# Reshaping a nanobody's interface with a DUF4160 protein

The target is a DUF4160 domain-containing protein from Bacillota.

Target sequence: MPQVFKIGAYWVYFWSNENDPLEPVHVHVSEGKPVKNATKIWITCRGKCYLAHNNSNIPKIALKNIMRIIEARSDEVIVKWQAYFGKVDFYF

Starting nanobody, numbered sequentially rather than by an antibody scheme: EVQLVESGGGLVQPGRSLTLSCAASGFDLDIYIMGWYRQAPGKQRELVAAIVDDMTKYADSVKGRFTISRDNAKNSIYLQMNSLRPEDTALYYCARLDFTYSADEIAYWGQGTQVTVSS

Every structure and outcome here comes from computational prediction, and none has been measured in an experiment.

## CDR1 and CDR2

The first mutant is D28->N/M55->F. In the starting nanobody, D28 of CDR1 forms salt bridges with the target's helical residues K60 and K64, while M55 of CDR2 rests against target R46 and F92. The pair is predicted to reduce affinity, so the starting sequence remains the working design. The mutant cannot be placed reliably on the target. Losing the negative charge opposite the lysines is a plausible cause, but the larger ring at 55 could also contribute.

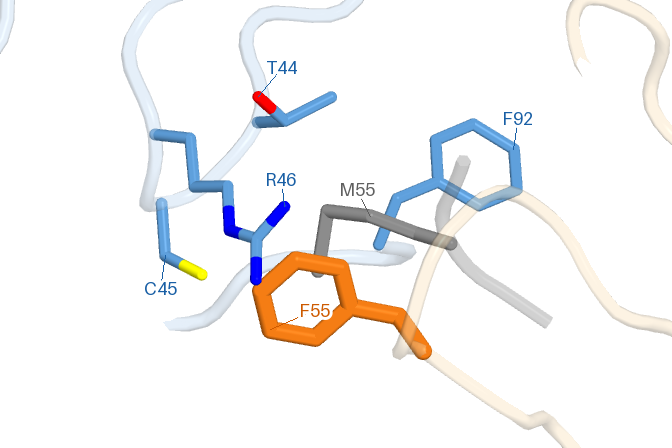
M55->F beside target T44, C45, R46 and F92, with the old side chain in gray, the new one in orange and target residues in blue. Here and below, any dashes link polar atoms that lie close in one sampled model; some don't hold up in repeat predictions, and the text doesn't count them.

Next comes I31->L, in CDR1. The isoleucine touches target M67, and its backbone hydrogen bonds to the backbone of L51, on a target strand. The mutant behaves as an improved binder in the prediction and becomes the working design. Leucine keeps both interactions and adds side-chain contact with target L51 and K64. The two residues are the same size, so the gain probably comes from shape: branching farther from the backbone seems to fit better between strand and helix.

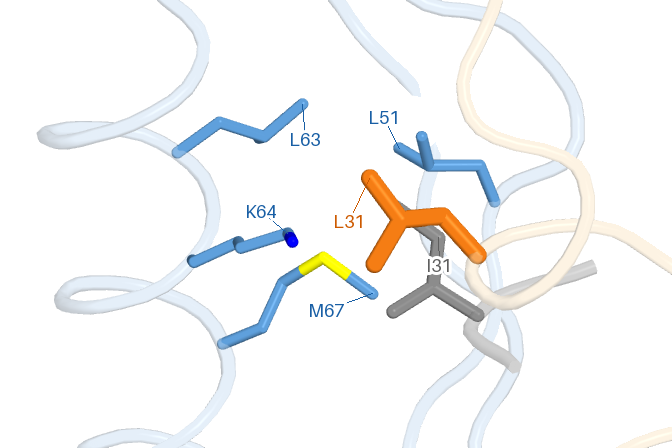
I31->L among target L51, L63, K64 and M67.

D53->Q/M55->K/D98->I is built on that design. Binder D53 grazes target K48, and M55 lies against T44, R46 and F92. In CDR3, D98 touches target A52 and hydrogen bonds through its backbone to W42. The mutant is expected to be a much weaker binder and is dropped. It has no dependable modelled position, though a lysine next to target R46 could bring charge repulsion.

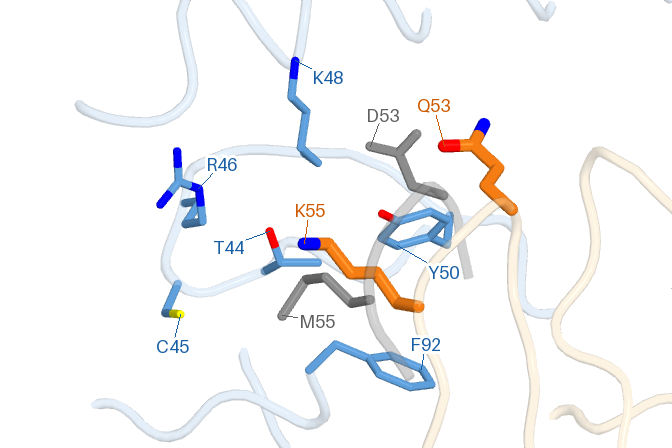
M55->K and D53->Q near target T44, C45, R46, K48, Y50 and F92.

D53->V alone replaces the aspartate at the edge of target K48. This is computed to be an affinity-reducing change, and D53 stays. The complex is too uncertain to interpret, and the aspartate's faint contact does not explain the loss.

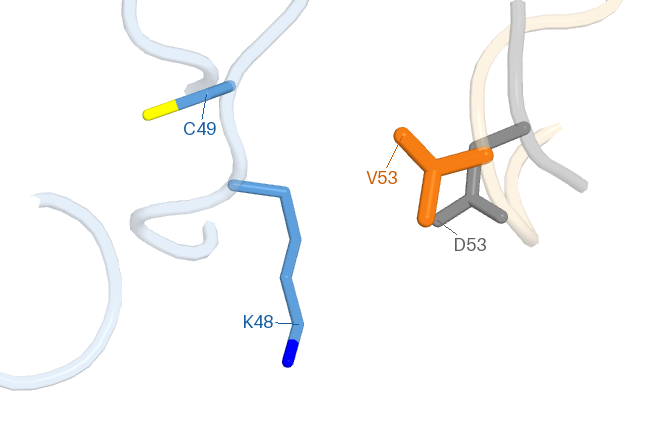
D53->V beside target K48 and C49.

## CDR1 together with CDR3

L31->Y/D98->M/Y101->H changes the leucine nestled among target L51, K64 and M67, the aspartate beside target W42 and A52, and a CDR3 tyrosine with no consistent partner. It behaves as a compromised binder in the prediction and is set aside. No clear binding arrangement emerges. Tyrosine may be too large for the space leucine fills, but its effect cannot be separated from the others.

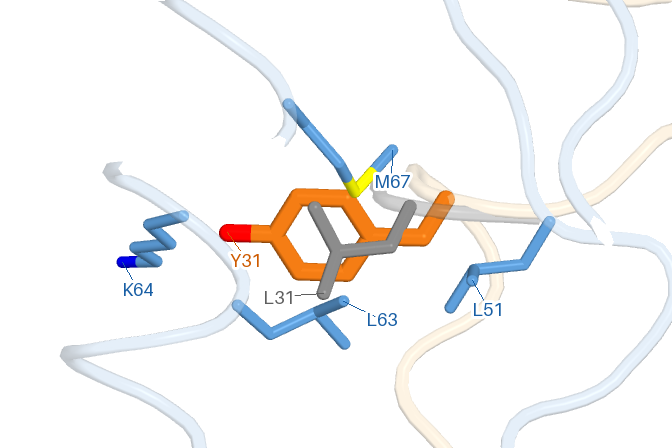
L31->Y among target L51, L63, K64 and M67.

In Y32->M/D98->E/Y101->Q, the same CDR3 positions change along with binder Y32, which leans on target L51. This mutant is predicted to bind far more weakly than the working design. Its placement is unresolved, so the contacts cannot show which replacement matters.

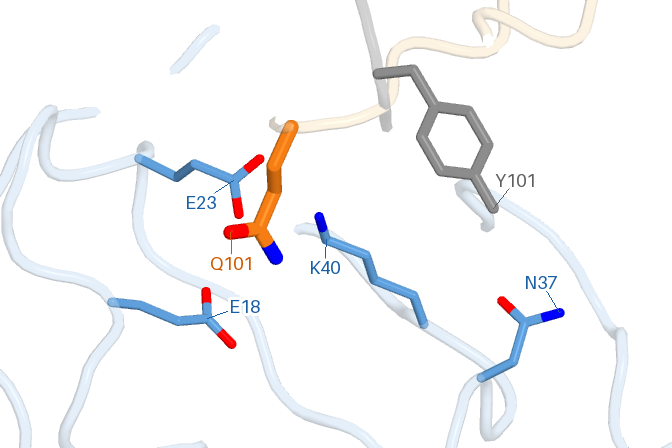
Y101->Q, laid onto the earlier design's pose, with target E18, E23, N37 and K40.

D28->P/I33->L/Y101->F replaces the partner of target K60 and K64, an isoleucine lying against target Y50 and F92, and the unengaged Y101. The computed effect is a large drop in affinity, leaving I31->L as the only replacement carried forward. There is no trustworthy complex to inspect. Proline removes a charge and restricts the backbone, either of which might hurt CDR1, although it is not tested alone.

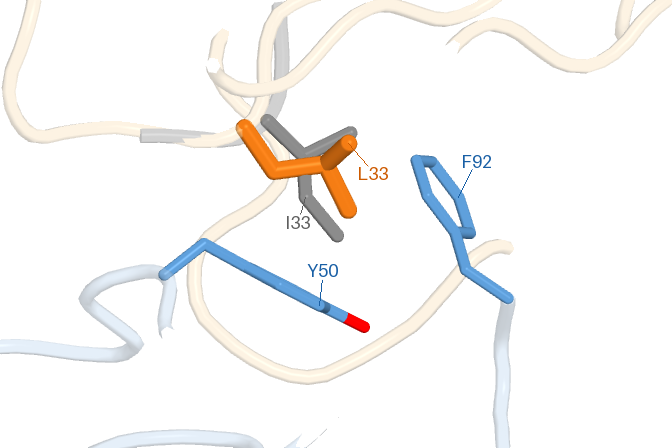
I33->L next to target Y50 and F92.

## Around the target's aromatic residues

F99->I changes a CDR3 phenylalanine that sits against target W42 and Y91. In the prediction it binds about as well as the working design, which keeps F99. Isoleucine touches the same rings and adds a backbone hydrogen bond to W42. Elsewhere, binder D30 gains a salt bridge with target K64, while binder D53 and M55 settle against K48 and C45. These additions bring no clear benefit, but the result suggests that position 99 does not need a ring.

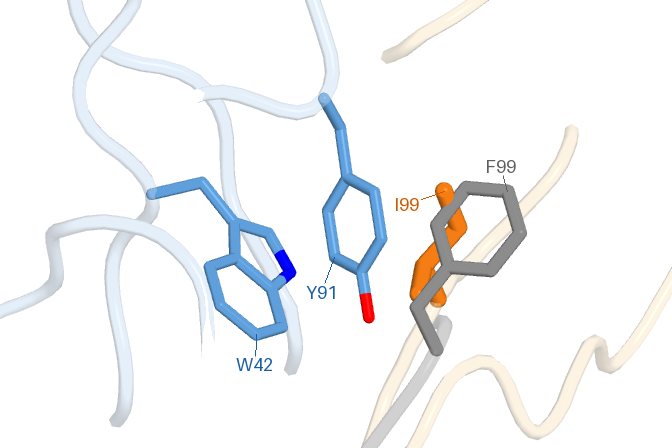
F99->I beside target W42 and Y91.

I33->L/F99->I/Y101->G combines that replacement with changes to the isoleucine facing target Y50 and F92 and the tyrosine that lacks a lasting contact. The mutant is predicted to be a much stronger binder, and all three replacements enter the working design.

Binder L33 keeps its aromatic partners, the contacts gained with F99->I reappear, and G101 skims target E23, K40, W42 and Y91. Since F99->I alone is neutral, the gain appears to need at least one of its companions. A small, flexible glycine may let CDR3 lie closer to the target, but this mutant does not separate that from the effect of L33.

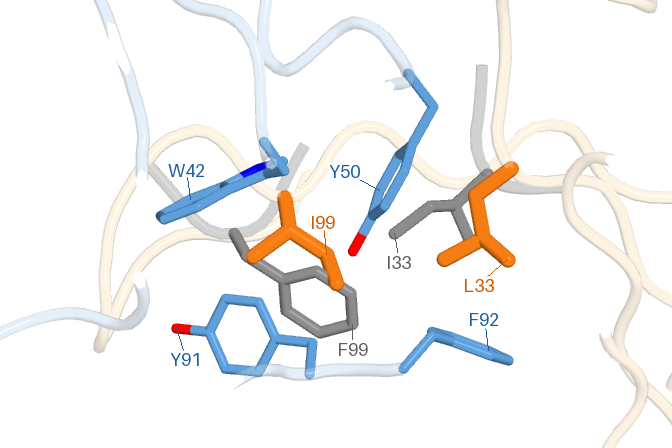
F99->I and I33->L with target W42, Y50, Y91 and F92.

M55->F/I99->W introduces aromatic side chains in both CDR2 and CDR3. Binder M55 now contacts target T44, C45, R46 and F92, and I99 meets W42 and Y91. The change is predicted to reduce affinity sharply and is not kept. F55 retains the methionine's partners, and W99 even hydrogen bonds to target Y50. However, the backbone bond to W42 passes from binder position 99 to 98, and binder D53 gains a salt bridge with K48 while approaching the like-charged E71. Binder D54, K57 and T100 lose their polar links to target R46, Y91 and K40, respectively. The added bulk probably disturbs the surrounding fit.

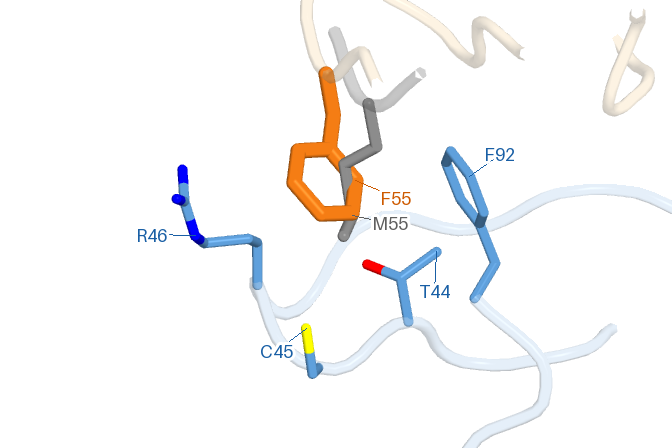
M55->F with target T44, C45, R46 and F92.

## CDR2 and its neighboring loops

D54->W replaces the binder aspartate that forms a salt bridge with R46, in a target loop. The mutant is modelled as a severely compromised binder, so D54 stays. Tryptophan still lies against the arginine, but the salt bridge is gone and binder M55 loses touch with target C45. This single replacement suggests that R46 is better served by a small, oppositely charged partner than by a broad ring.

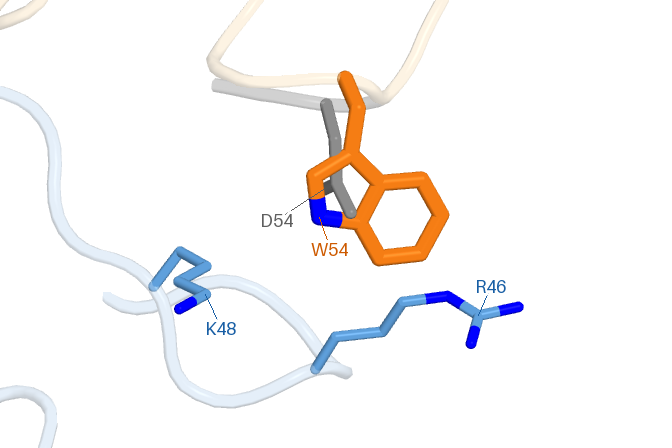
D54->W near target R46 and K48.

L29->V/D53->V changes a CDR1 leucine with no regular target contact and the aspartate that now rests against target K48. The mutant is expected to be the stronger binder and becomes the working design. V29 also has no consistent partner, while V53 stays against K48, whose long hydrocarbon stem can suit a nonpolar neighbor. Binder D54 gains a backbone hydrogen bond to target R46, and binder D28 presses against K64, although D30 loses its salt bridge there.

D53->V alone lowered predicted affinity in the earlier design. Either L29->V supplies the benefit here, or the surrounding changes have made valine a better fit at 53.

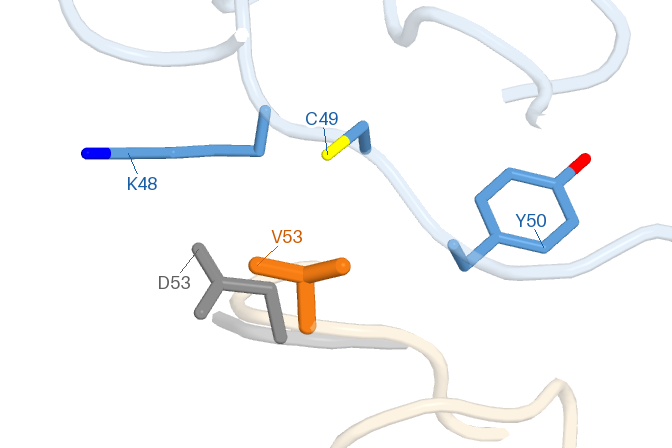
D53->V beside target K48, C49 and Y50.

K57->L/D98->L/I99->R spans CDR2 and CDR3. Binder K57 lies against target F92, D98 now only brushes A52, and I99 contacts W42 and Y91. The computed result is a large loss of affinity, and the mutant is discarded. The nanobody shifts, leaving L57 scarcely in reach of F92. Binder L98 touches target H53 and takes over the backbone bond to W42. R99 forms a salt bridge with target E23 but also sits near the positive K40, and CDR2 loses some of its hold on R46. Repulsion and the shifted fit may together outweigh the new contacts.

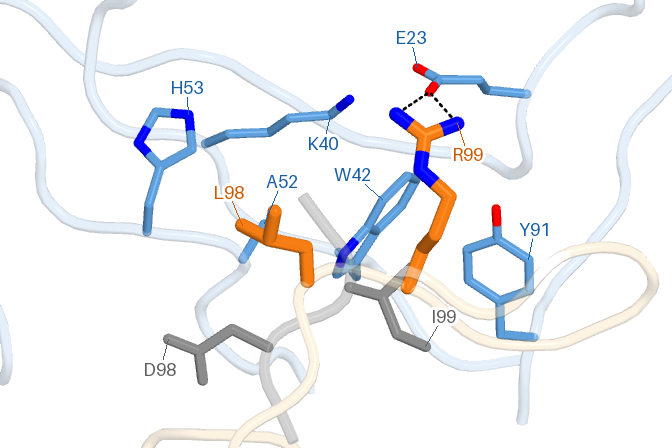
I99->R and D98->L with target E23, K40, W42, A52, H53 and Y91.

L33->P/K57->G/S102->L involves all three loops. Binder L33 touches target Y50 and shares F92 with K57, while S102 hydrogen bonds to target E23 through both backbone and side chain. The mutant behaves as a much poorer binder in the prediction, and the working design stands. No reliable docking is found. Reduced coverage of F92 and a proline constraint on the backbone are possible causes, but neither is isolated.

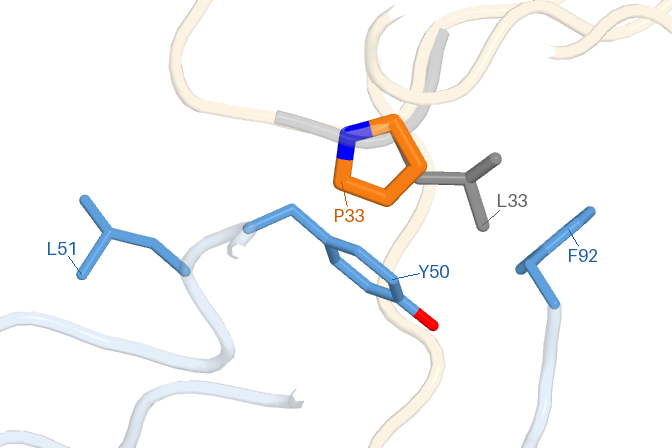
L33->P near target Y50, L51 and F92.

## Along CDR3

S102->G removes just the serine side chain that bonds to target E23. The mutant is predicted to be neither stronger nor weaker, and serine is retained. Glycine preserves the backbone bond to E23, and binder D28 gains contact with target K60. The serine hydroxyl therefore seems dispensable.

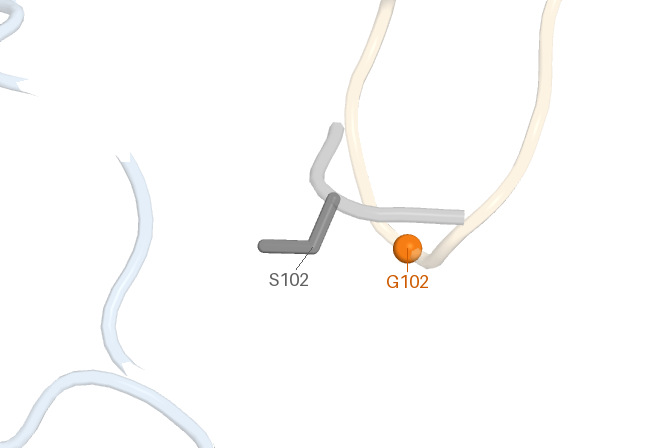
S102->G, with the old binder laid onto the new pose and no target residue close enough to draw.

I99->H/S102->G repeats that replacement and also changes the isoleucine against target W42 and Y91. This is a predicted affinity-reducing change and is not adopted. Histidine touches both rings but lacks the backbone bond to W42, and G102 trades its bond to E23 for a glancing contact with Y91. Binder D54 and T100 also lose their backbone bonds to target R46 and K40. Because S102->G alone is neutral, the more polar histidine is the likely cause, by itself or in combination with glycine.

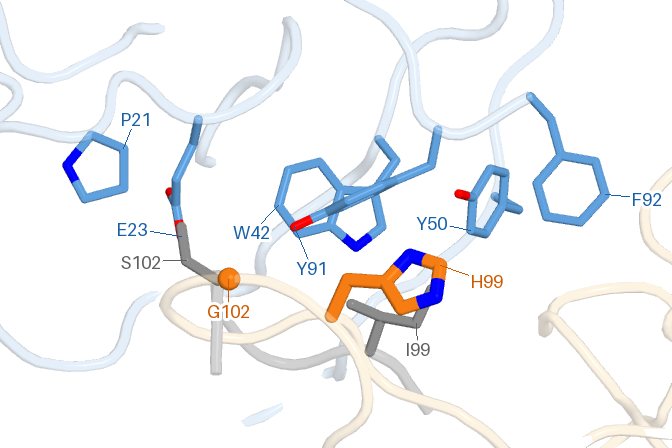
I99->H and S102->G with target P21, E23, W42, Y50, Y91 and F92.

I99->Y changes only that isoleucine. The mutant is modelled as a poorer binder, and I99 stays. Tyrosine keeps the backbone bond to target W42 and touches both W42 and Y91, so the contacts do not explain the decline. Phenylalanine matched isoleucine earlier, which suggests that the added hydroxyl or the since-altered surroundings matter more than the ring itself.

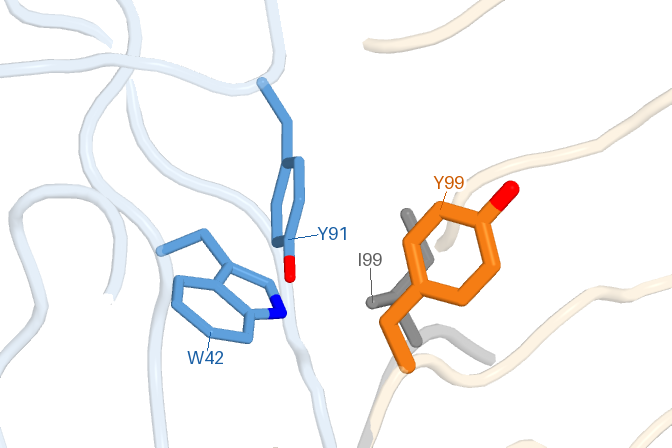
I99->Y beside target W42 and Y91.

G101->M adds a side chain where the binder passes lightly over target E23, K40, W42 and Y91. The mutant is expected to bind far more weakly and is not carried forward. Methionine reaches target F92, but binder T100 and D54 lose their backbone bonds to K40 and R46, and binder D28 no longer presses against K64. A large side chain here probably forces CDR3 to rearrange, with effects across the interface.

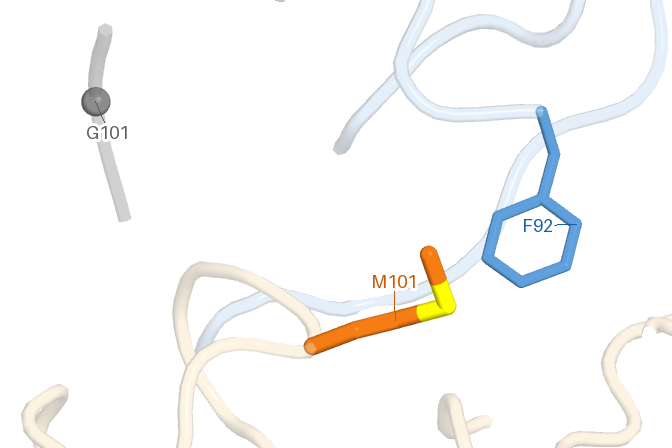
G101->M near target F92, with the old binder laid onto the new pose.

## The interface as a whole

The best design overall is the one produced by L29->V/D53->V. Relative to the start it carries L29->V/I31->L/I33->L/D53->V/F99->I/Y101->G. It is predicted to bind far better, and its interface is modelled with confidence.

Final sequence: EVQLVESGGGLVQPGRSLTLSCAASGFDVDLYLMGWYRQAPGKQRELVAAIVVDMTKYADSVKGRFTISRDNAKNSIYLQMNSLRPEDTALYYCARLDITGSADEIAYWGQGTQVTVSS

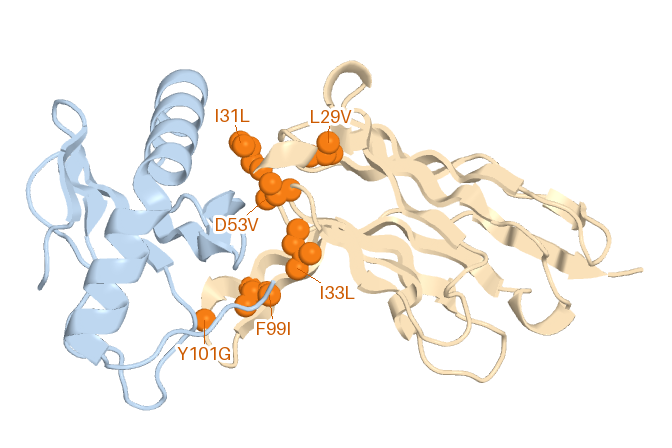
The final complex, with the target in pale blue, the binder in pale orange and side chains that differ from the start as orange spheres.

In CDR1, the predictions favor leucine at binder position 31, pairing its backbone with target L51 and reaching K64 and M67. In CDR2, they favor aspartate at 54 opposite target R46. Single replacements support both choices. The best design also keeps an acidic D28 near target K64 and Y32 against L51, and covers the target's Y50 and F92 patch with L33, V52, M55 and K57, though these positions are never tested alone. The value of valine at 53 appears to depend on its context.

In CDR3, the predictions favor a nonpolar residue such as isoleucine at 99 against target W42 and Y91, and glycine at 101. The loop's backbone bonds to target K40, W42 and E23, and position 102 accepts serine or glycine. The predictions argue against tryptophan at 54, tyrosine at 99 and methionine at 101, and less directly against histidine, arginine or tryptophan at 99. Overall, they favor modestly sized side chains that preserve the backbone hydrogen bonds and the salt bridge with target R46.